Side-chain changes in a minibinder against a putative pterin-4-alpha-carbinolamine dehydratase

The target was a putative pterin-4-alpha-carbinolamine dehydratase.

Target sequence: MSTLTVDELVRKKCSPCEGGIPPVPADEARALLTHIEGWKLADDGTRIKRSWTAKNFMAAIDFFNKVAELAEQDGHHPDLHLEGYRNVSIELWTHAIGGLSENDFILAAKINQLPIKIKK

Starting binder sequence: GPSLEELERRLAEEVMKIVIPLWKEYLRRRKSMSKEQQREFMREYSRAYRYFRKGEYDKFVEAAMRMVYILFFQ

Predicted starting complex, target first:
């Protein structure tokens, strides 16, 4: 998993994680994120997060609906945050292991391909 | 019987099964640990992760044992 390209990540499908694998360590996560635009590693190394300022409320909701469809298709579900009616953030982590798995990076790369109307 | 290398791999695979509980225990304890202890644990965790992926199983087991020591005996 060390240096997967974005092209490789978006071709993968998330697989179930039943807690039989160790979390991706922070330094490996940072290496992966150099290729996945916009996502930041949390201070405790357990999550990755990206934020957008949507054009308006409906743009934020439309984006979340696309993310939801993707999450259902891949079987891996992010935390979705909407505050101030258009300030969007998405957090990814794997609950079964209390940290990051390959699935989190797969979904981050796929979410980056989804359209969102941004405030200019 | 199996070679020493095969036995080391099998041991490492069994030790890997406890790495996730160790990580969860670290998350539970980290607020009561010094910053240096936190940094030391994260360093050993990263080493263990890499040694396992490289197939350097003796070094993986050693790093995992250091994780246990940091959590329970320091």
């Amino acid at each position: 998993m060390s240096t997967l390209t974005v092209d490789e990540l978006v071709r993968k499908k998330c697989s179930p994680c039943e807690g039989g694998i160790p979390p991706v360590p922070a330094d490996e996560a940072r290496a992966l994120l150099t290729h996945i635009e916009g996502w930041k590693l949390a201070d405790d190394g357990t999550r990755i997060k990206r934020s957008w300022t949507a054009k308006n409320f409906m743009a934020a909701i439309d984006f979340f609906n696309k993310v939801a469809e993707l999450a259902e298709q891949d079987g891996h579900h992010p935390d979705l945050h909407l505050e101030g009616y258009r300030n969007v953030s998405i957090e990814l982590w794997t609950h079964a292991i209390g940290g990051l798995s390959e699935n989190d990076f797969i979904l981050a790369a796929k979410i980056n391909q989804l359209p969102i109307k941004i405030k200019k | 019987g199996p070679s020493l290398e095969e036995l080391e791999r099998r041991l490492a695979e069994e030790v890997m099964k406890i790495v996730i509980p160790l990580w969860k225990e670290y998350l539970r304890r980290r607020k009561s640990m010094s910053k240096e202890q936190q940094r030391e644990f994260m360093r050993e965790y990263s080493r263990a992760y890499r040694y396992f992926r490289k197939g350097e199983y003796d070094k993986f087991v050693e790093a995992a044992m250091r994780m246990v020591y940091i959590l329970f005996f320091q």

All structures and binding effects described here are model predictions, and experiments might show something different.

The first mutant combined W23T and S46K, and its predicted binding was weaker than that of the starting design. W23, on the binder's first helix, had rested against target P23 and hydrogen-bonded to the backbone of target G98. S46, on the second helix, had hydrogen-bonded to target D27. The mutant could not be placed reliably, and either change may have been responsible.

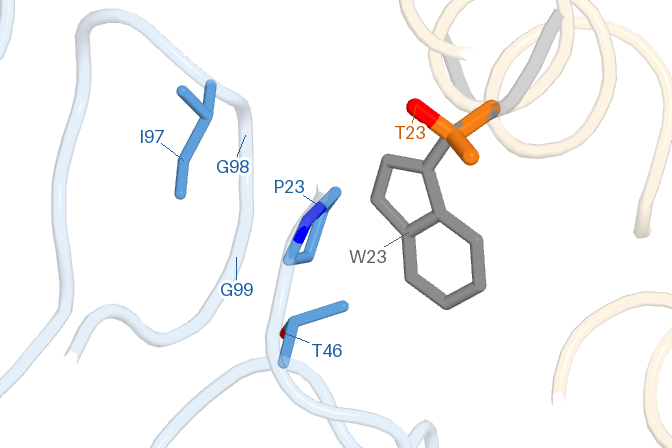
W23T overlaid on the earlier pose near target P23 and G98, with the old side chain gray, the new one orange and target residues blue. In every panel, a dashed line is a polar contact in that particular model; the text goes by what most predictions agree on, which may be fewer bonds.

K24E, in the first helix, also weakened predicted binding. The lysine had lain against target I97, presumably through its long aliphatic stem. Glutamate is shorter and oppositely charged, but the resulting pose was too uncertain to show which difference mattered.

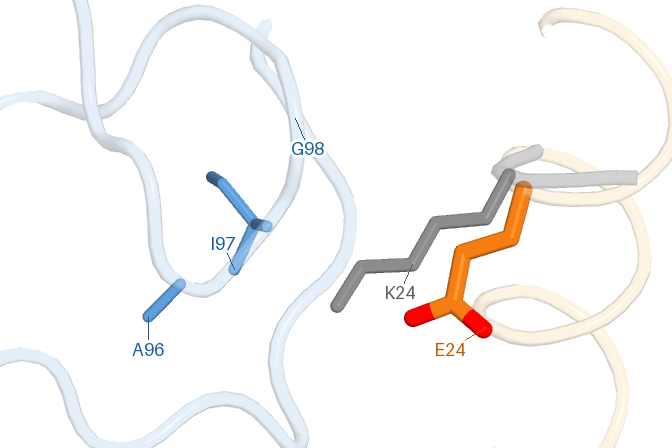
K24E beside target A96, I97 and G98.

With Q38L, predicted binding became much stronger, and this mutant became the running best. The glutamine, in the second helix, had made no lasting contact, whereas leucine lay against target D44. Binder Y26 also gained contact with D44 and a hydrogen bond to its backbone. Binder L27 moved from target T46 to G98, while M16 and K24 lost their contacts. The leucine may have helped settle the binder around the D44 loop.

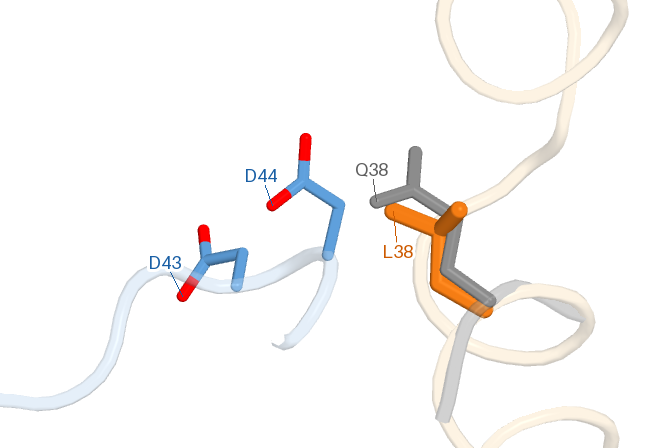
Q38L near target D43 and D44, with the old binder overlaid on the new pose.

Pairing I20G with R30K made predicted binding much weaker and left no dependable pose. Both positions lie in the first helix. I20 had covered target G20, I21 and P22, and binder R30 had formed a salt bridge with target D44, despite lying near the positive target R47. Glycine removes a hydrophobic side chain and tends to destabilize helices, making it the likelier cause, although the changes were not separated.

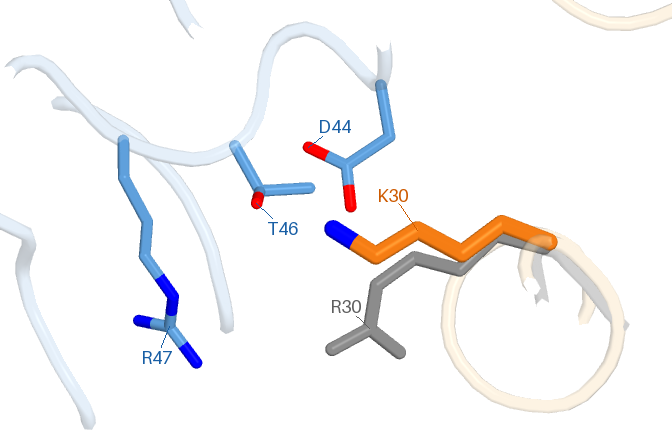
R30K overlaid on the earlier pose near target D44, T46 and R47.

R50S gave stronger predicted binding and was carried forward. This second-helix arginine had formed a salt bridge with target D27, while serine made no steady contact. The contacts did not explain the gain, but that salt bridge was evidently dispensable.

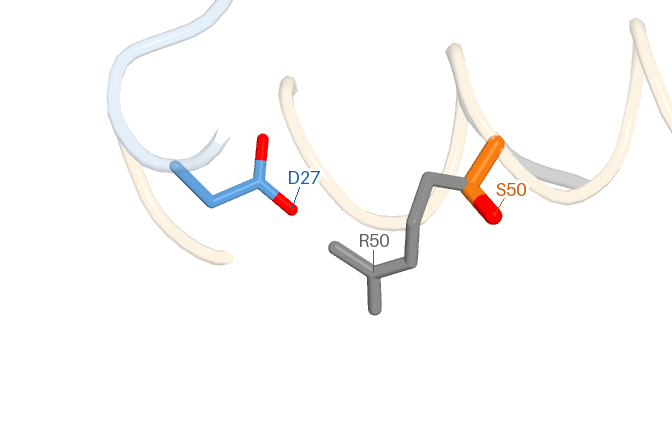
R50S beside target D27.

For S46T with Y49M, both in the second helix, predicted binding was far weaker. S46 had hydrogen-bonded to the backbone of target A26 and D27. Threonine touched target P25 and D27 but lost those bonds, perhaps because its extra methyl group displaced the hydroxyl. Methionine kept the tyrosine's contacts with target P22 and P25, and binder W23 gained a backbone hydrogen bond to target I97.

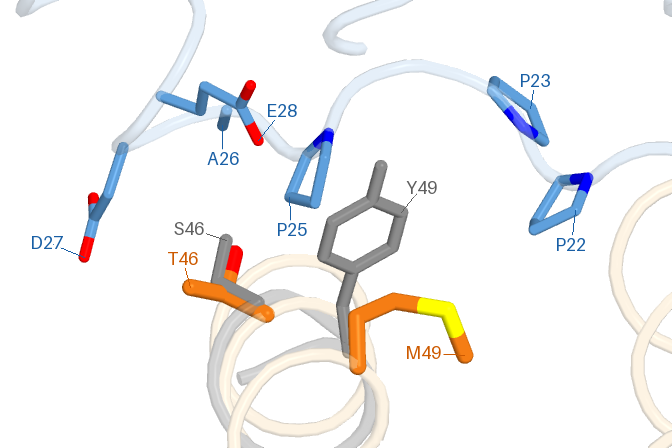
S46T and Y49M near target P22, P25, A26 and D27.

The next mutant joined M42Q to Y49M and, with stronger predicted binding, became the running best. M42, in the second helix, had touched target A26, D43 and D44. Glutamine stayed against A26 and D44 and added hydrogen bonds to the backbone of D43 and D44, a plausible benefit of placing an amide beside an exposed loop. M49 again met both target prolines. Its presence in an improved design pointed to S46T as the probable liability in the previous mutant.

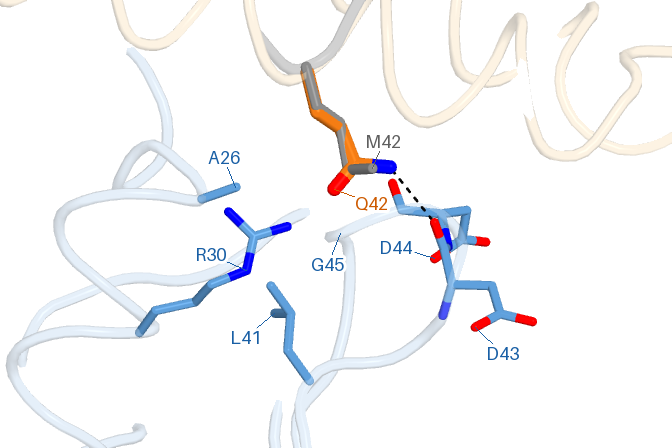
M42Q beside target A26, D43 and D44.

Y45K sharply weakened predicted binding. This second-helix tyrosine had lain against target P23 and P25 and hydrogen-bonded to the backbone of P23. No reliable pose emerged with lysine, whose flexible, charged chain is probably a poor substitute for an aromatic face against proline rings.

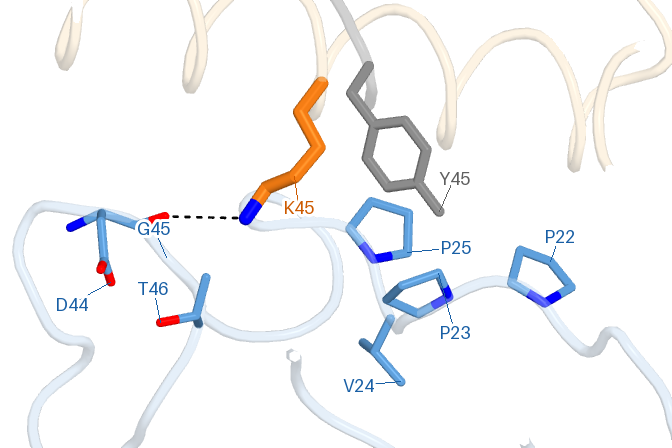
Y45K near target P23, V24 and P25.

Predicted binding was likewise much weaker with W23L, and the binder's placement became uncertain. Leucine is hydrophobic but has neither the broad ring that met target P23 nor the NH that can donate a hydrogen bond to target G98. This single change suggested that hydrophobicity alone was insufficient here.

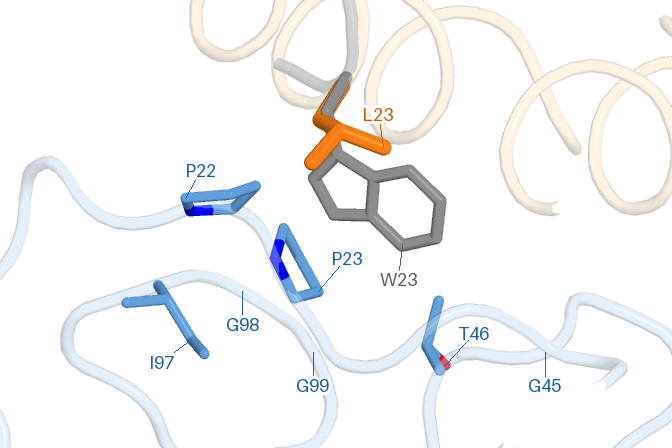
W23L overlaid on the earlier pose near target P23, I97 and G98.

R39E together with M49Y produced weaker predicted binding. The restored tyrosine kept contact with target P22 and P25 and also reached target E28. Position 39, in the second helix, made no steady contact as either residue, but binder K35 lost a salt bridge with target D43. Added negative charge near this acidic loop may have been unfavorable.

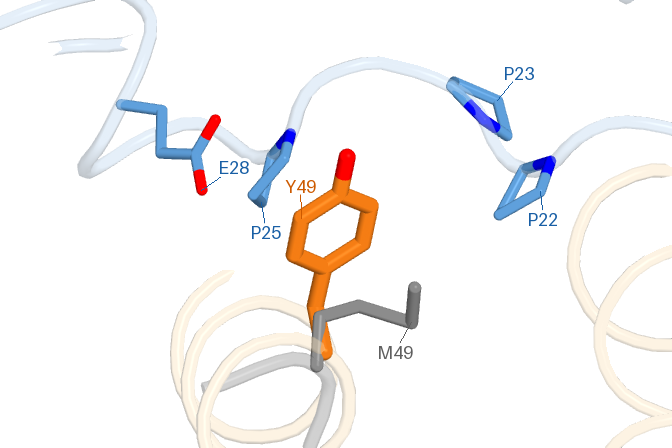
M49Y near target P22, P25 and E28.

When M49Y was combined with P21A, predicted binding was stronger, and both changes entered the running best. Y49 again added target E28 to its proline contacts. Binder position 21 had no lasting contact before or after, but replacing a proline within the first helix may have steadied the segment bearing I20 and W23. Neither change could be credited alone, though the result cast suspicion on R39E in the preceding mutant.

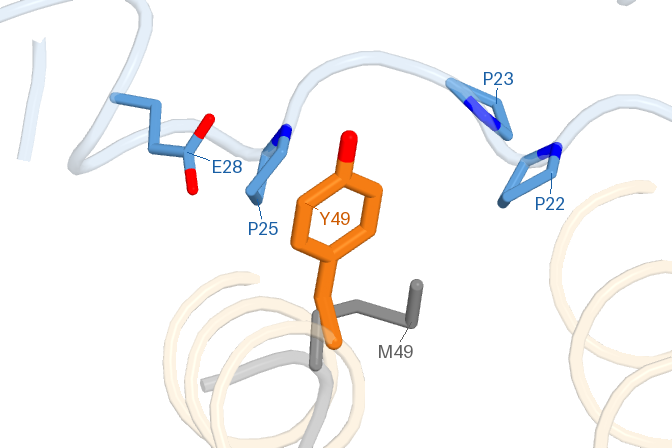
M49Y alongside target P22, P23, P25 and E28.

A mutant carrying I20L and Q42K showed far weaker predicted binding and had no trustworthy pose. Leucine altered the shape of the side chain that had fitted against target G20, I21 and P22. Lysine removed the amide that had bonded to the backbone of target D43 and D44. Either loss could have accounted for the result.

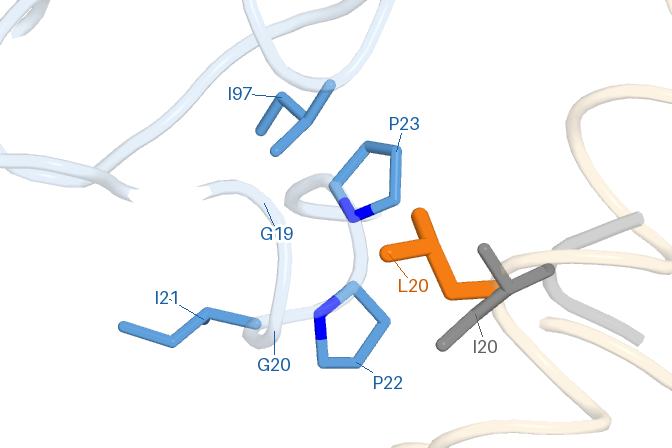
I20L near target G20, I21 and P22.

R30I with Q42L left predicted binding about the same, so the running best stood. Isoleucine still touched target D44, giving up the salt bridge but also removing a positive charge near target R47. Leucine met target D44 and G45 without the glutamine's hydrogen bonds, and binder Y26 lost its nonpolar contact with D44. Hydrophobic contact and reduced repulsion may have offset these losses.

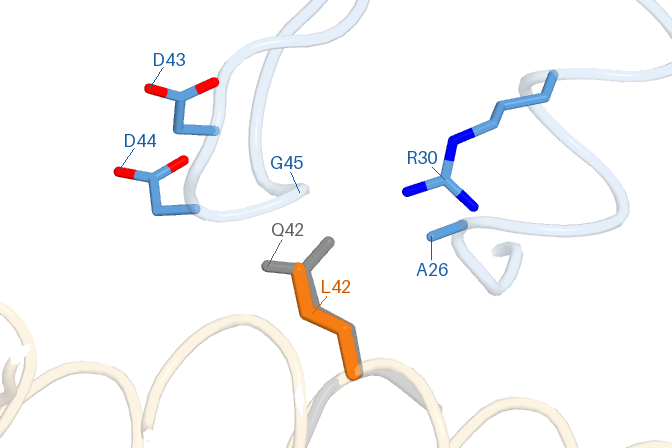
Q42L near target A26, D44 and G45.

Weaker predicted binding followed Y45Q. Glutamine only grazed target P23 and P25 and lost the backbone hydrogen bond. Nearby, binder W23 exchanged its bond to target G98 for one to I97 and met T46, while binder I20 and Y49 lost touch with target I21 and E28, respectively. As with lysine, the missing ring was a likely cause.

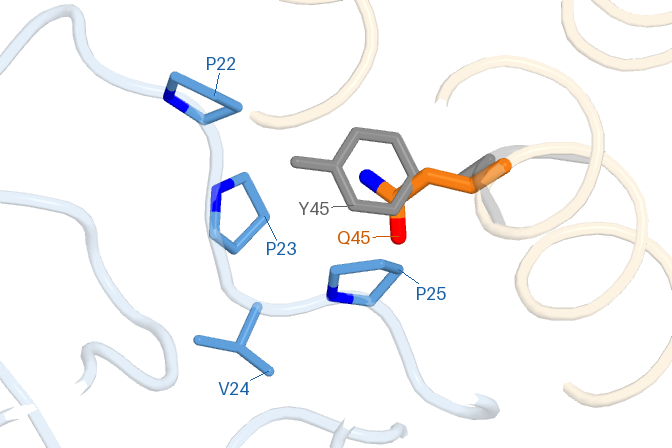
Y45Q near target P23 and P25.

Y26M and L38M together greatly weakened predicted binding. Y26 and L38 had both lain against target D44, with the tyrosine also bonding to its backbone. Neither methionine held a contact, and the binder adopted a different pose, suggesting that one or both original residues had helped anchor it.

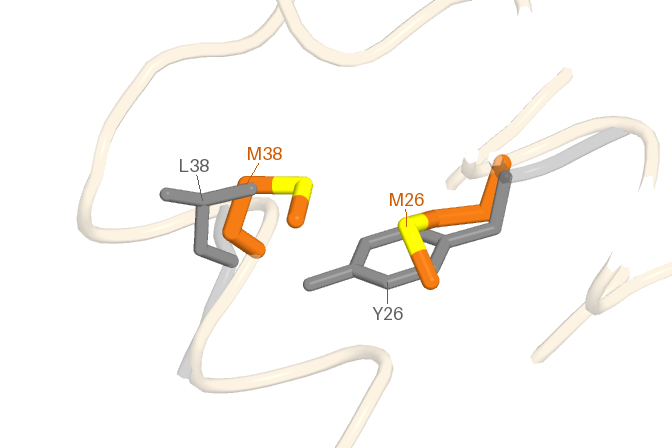
Y26M and L38M, with the old binder overlaid on the new pose and no target residue close enough to be drawn.

With Q42S, predicted binding was much weaker. Serine only brushed target A26, D43, D44 and G45 and made neither backbone hydrogen bond, although binder W23 gained contact with target T46. Since methionine, glutamine and leucine had all been accommodated here, serine was probably too short.

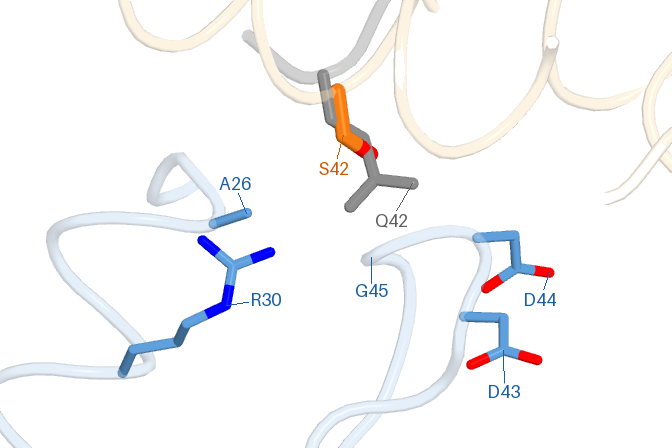
Q42S near target A26, D43, D44 and G45.

The best design overall was the one reached with P21A and M49Y. It differed from the start by P21A, Q38L, M42Q and R50S, had a confidently modelled interface, and showed much stronger predicted binding.

Final binder sequence: GPSLEELERRLAEEVMKIVIALWKEYLRRRKSMSKEQLREFQREYSRAYSYFRKGEYDKFVEAAMRMVYILFFQ

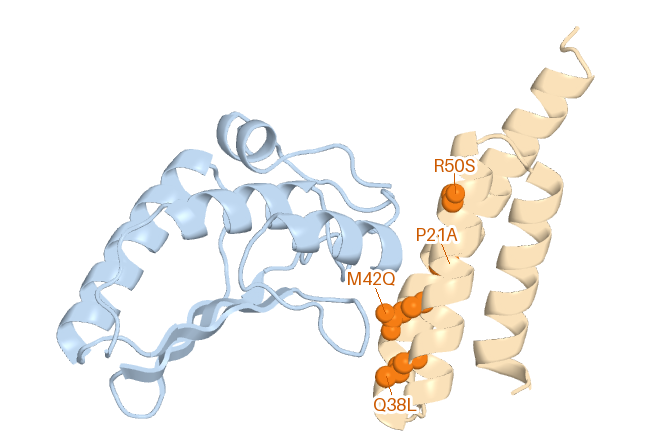
The final complex, with the target pale blue, the binder pale orange and side chains that differ from the start as orange spheres.

Against this target, the predictions favor covering the proline-rich loop from G20 to P25 with binder M16, I20, W23, Y45 and Y49. Tryptophan at 23 and tyrosine at 45 each supply a ring and a backbone hydrogen bond, whereas position 49 also accepts methionine. Around target D44, they favor binder Y26, leucine at 38 and a side chain at 42 long enough to reach the loop, such as glutamine. At target D27 and E28, the preferred design keeps a small hydrogen-bonding serine at 46 and a salt bridge from R53, with no need for arginine at 50. The predictions disfavor replacing the rings at 23 and 45, shortening position 42 and placing glutamate at 24. Less certainly, because these changes came in pairs, they argue against altering I20, branching position 46 and adding negative charge at 39.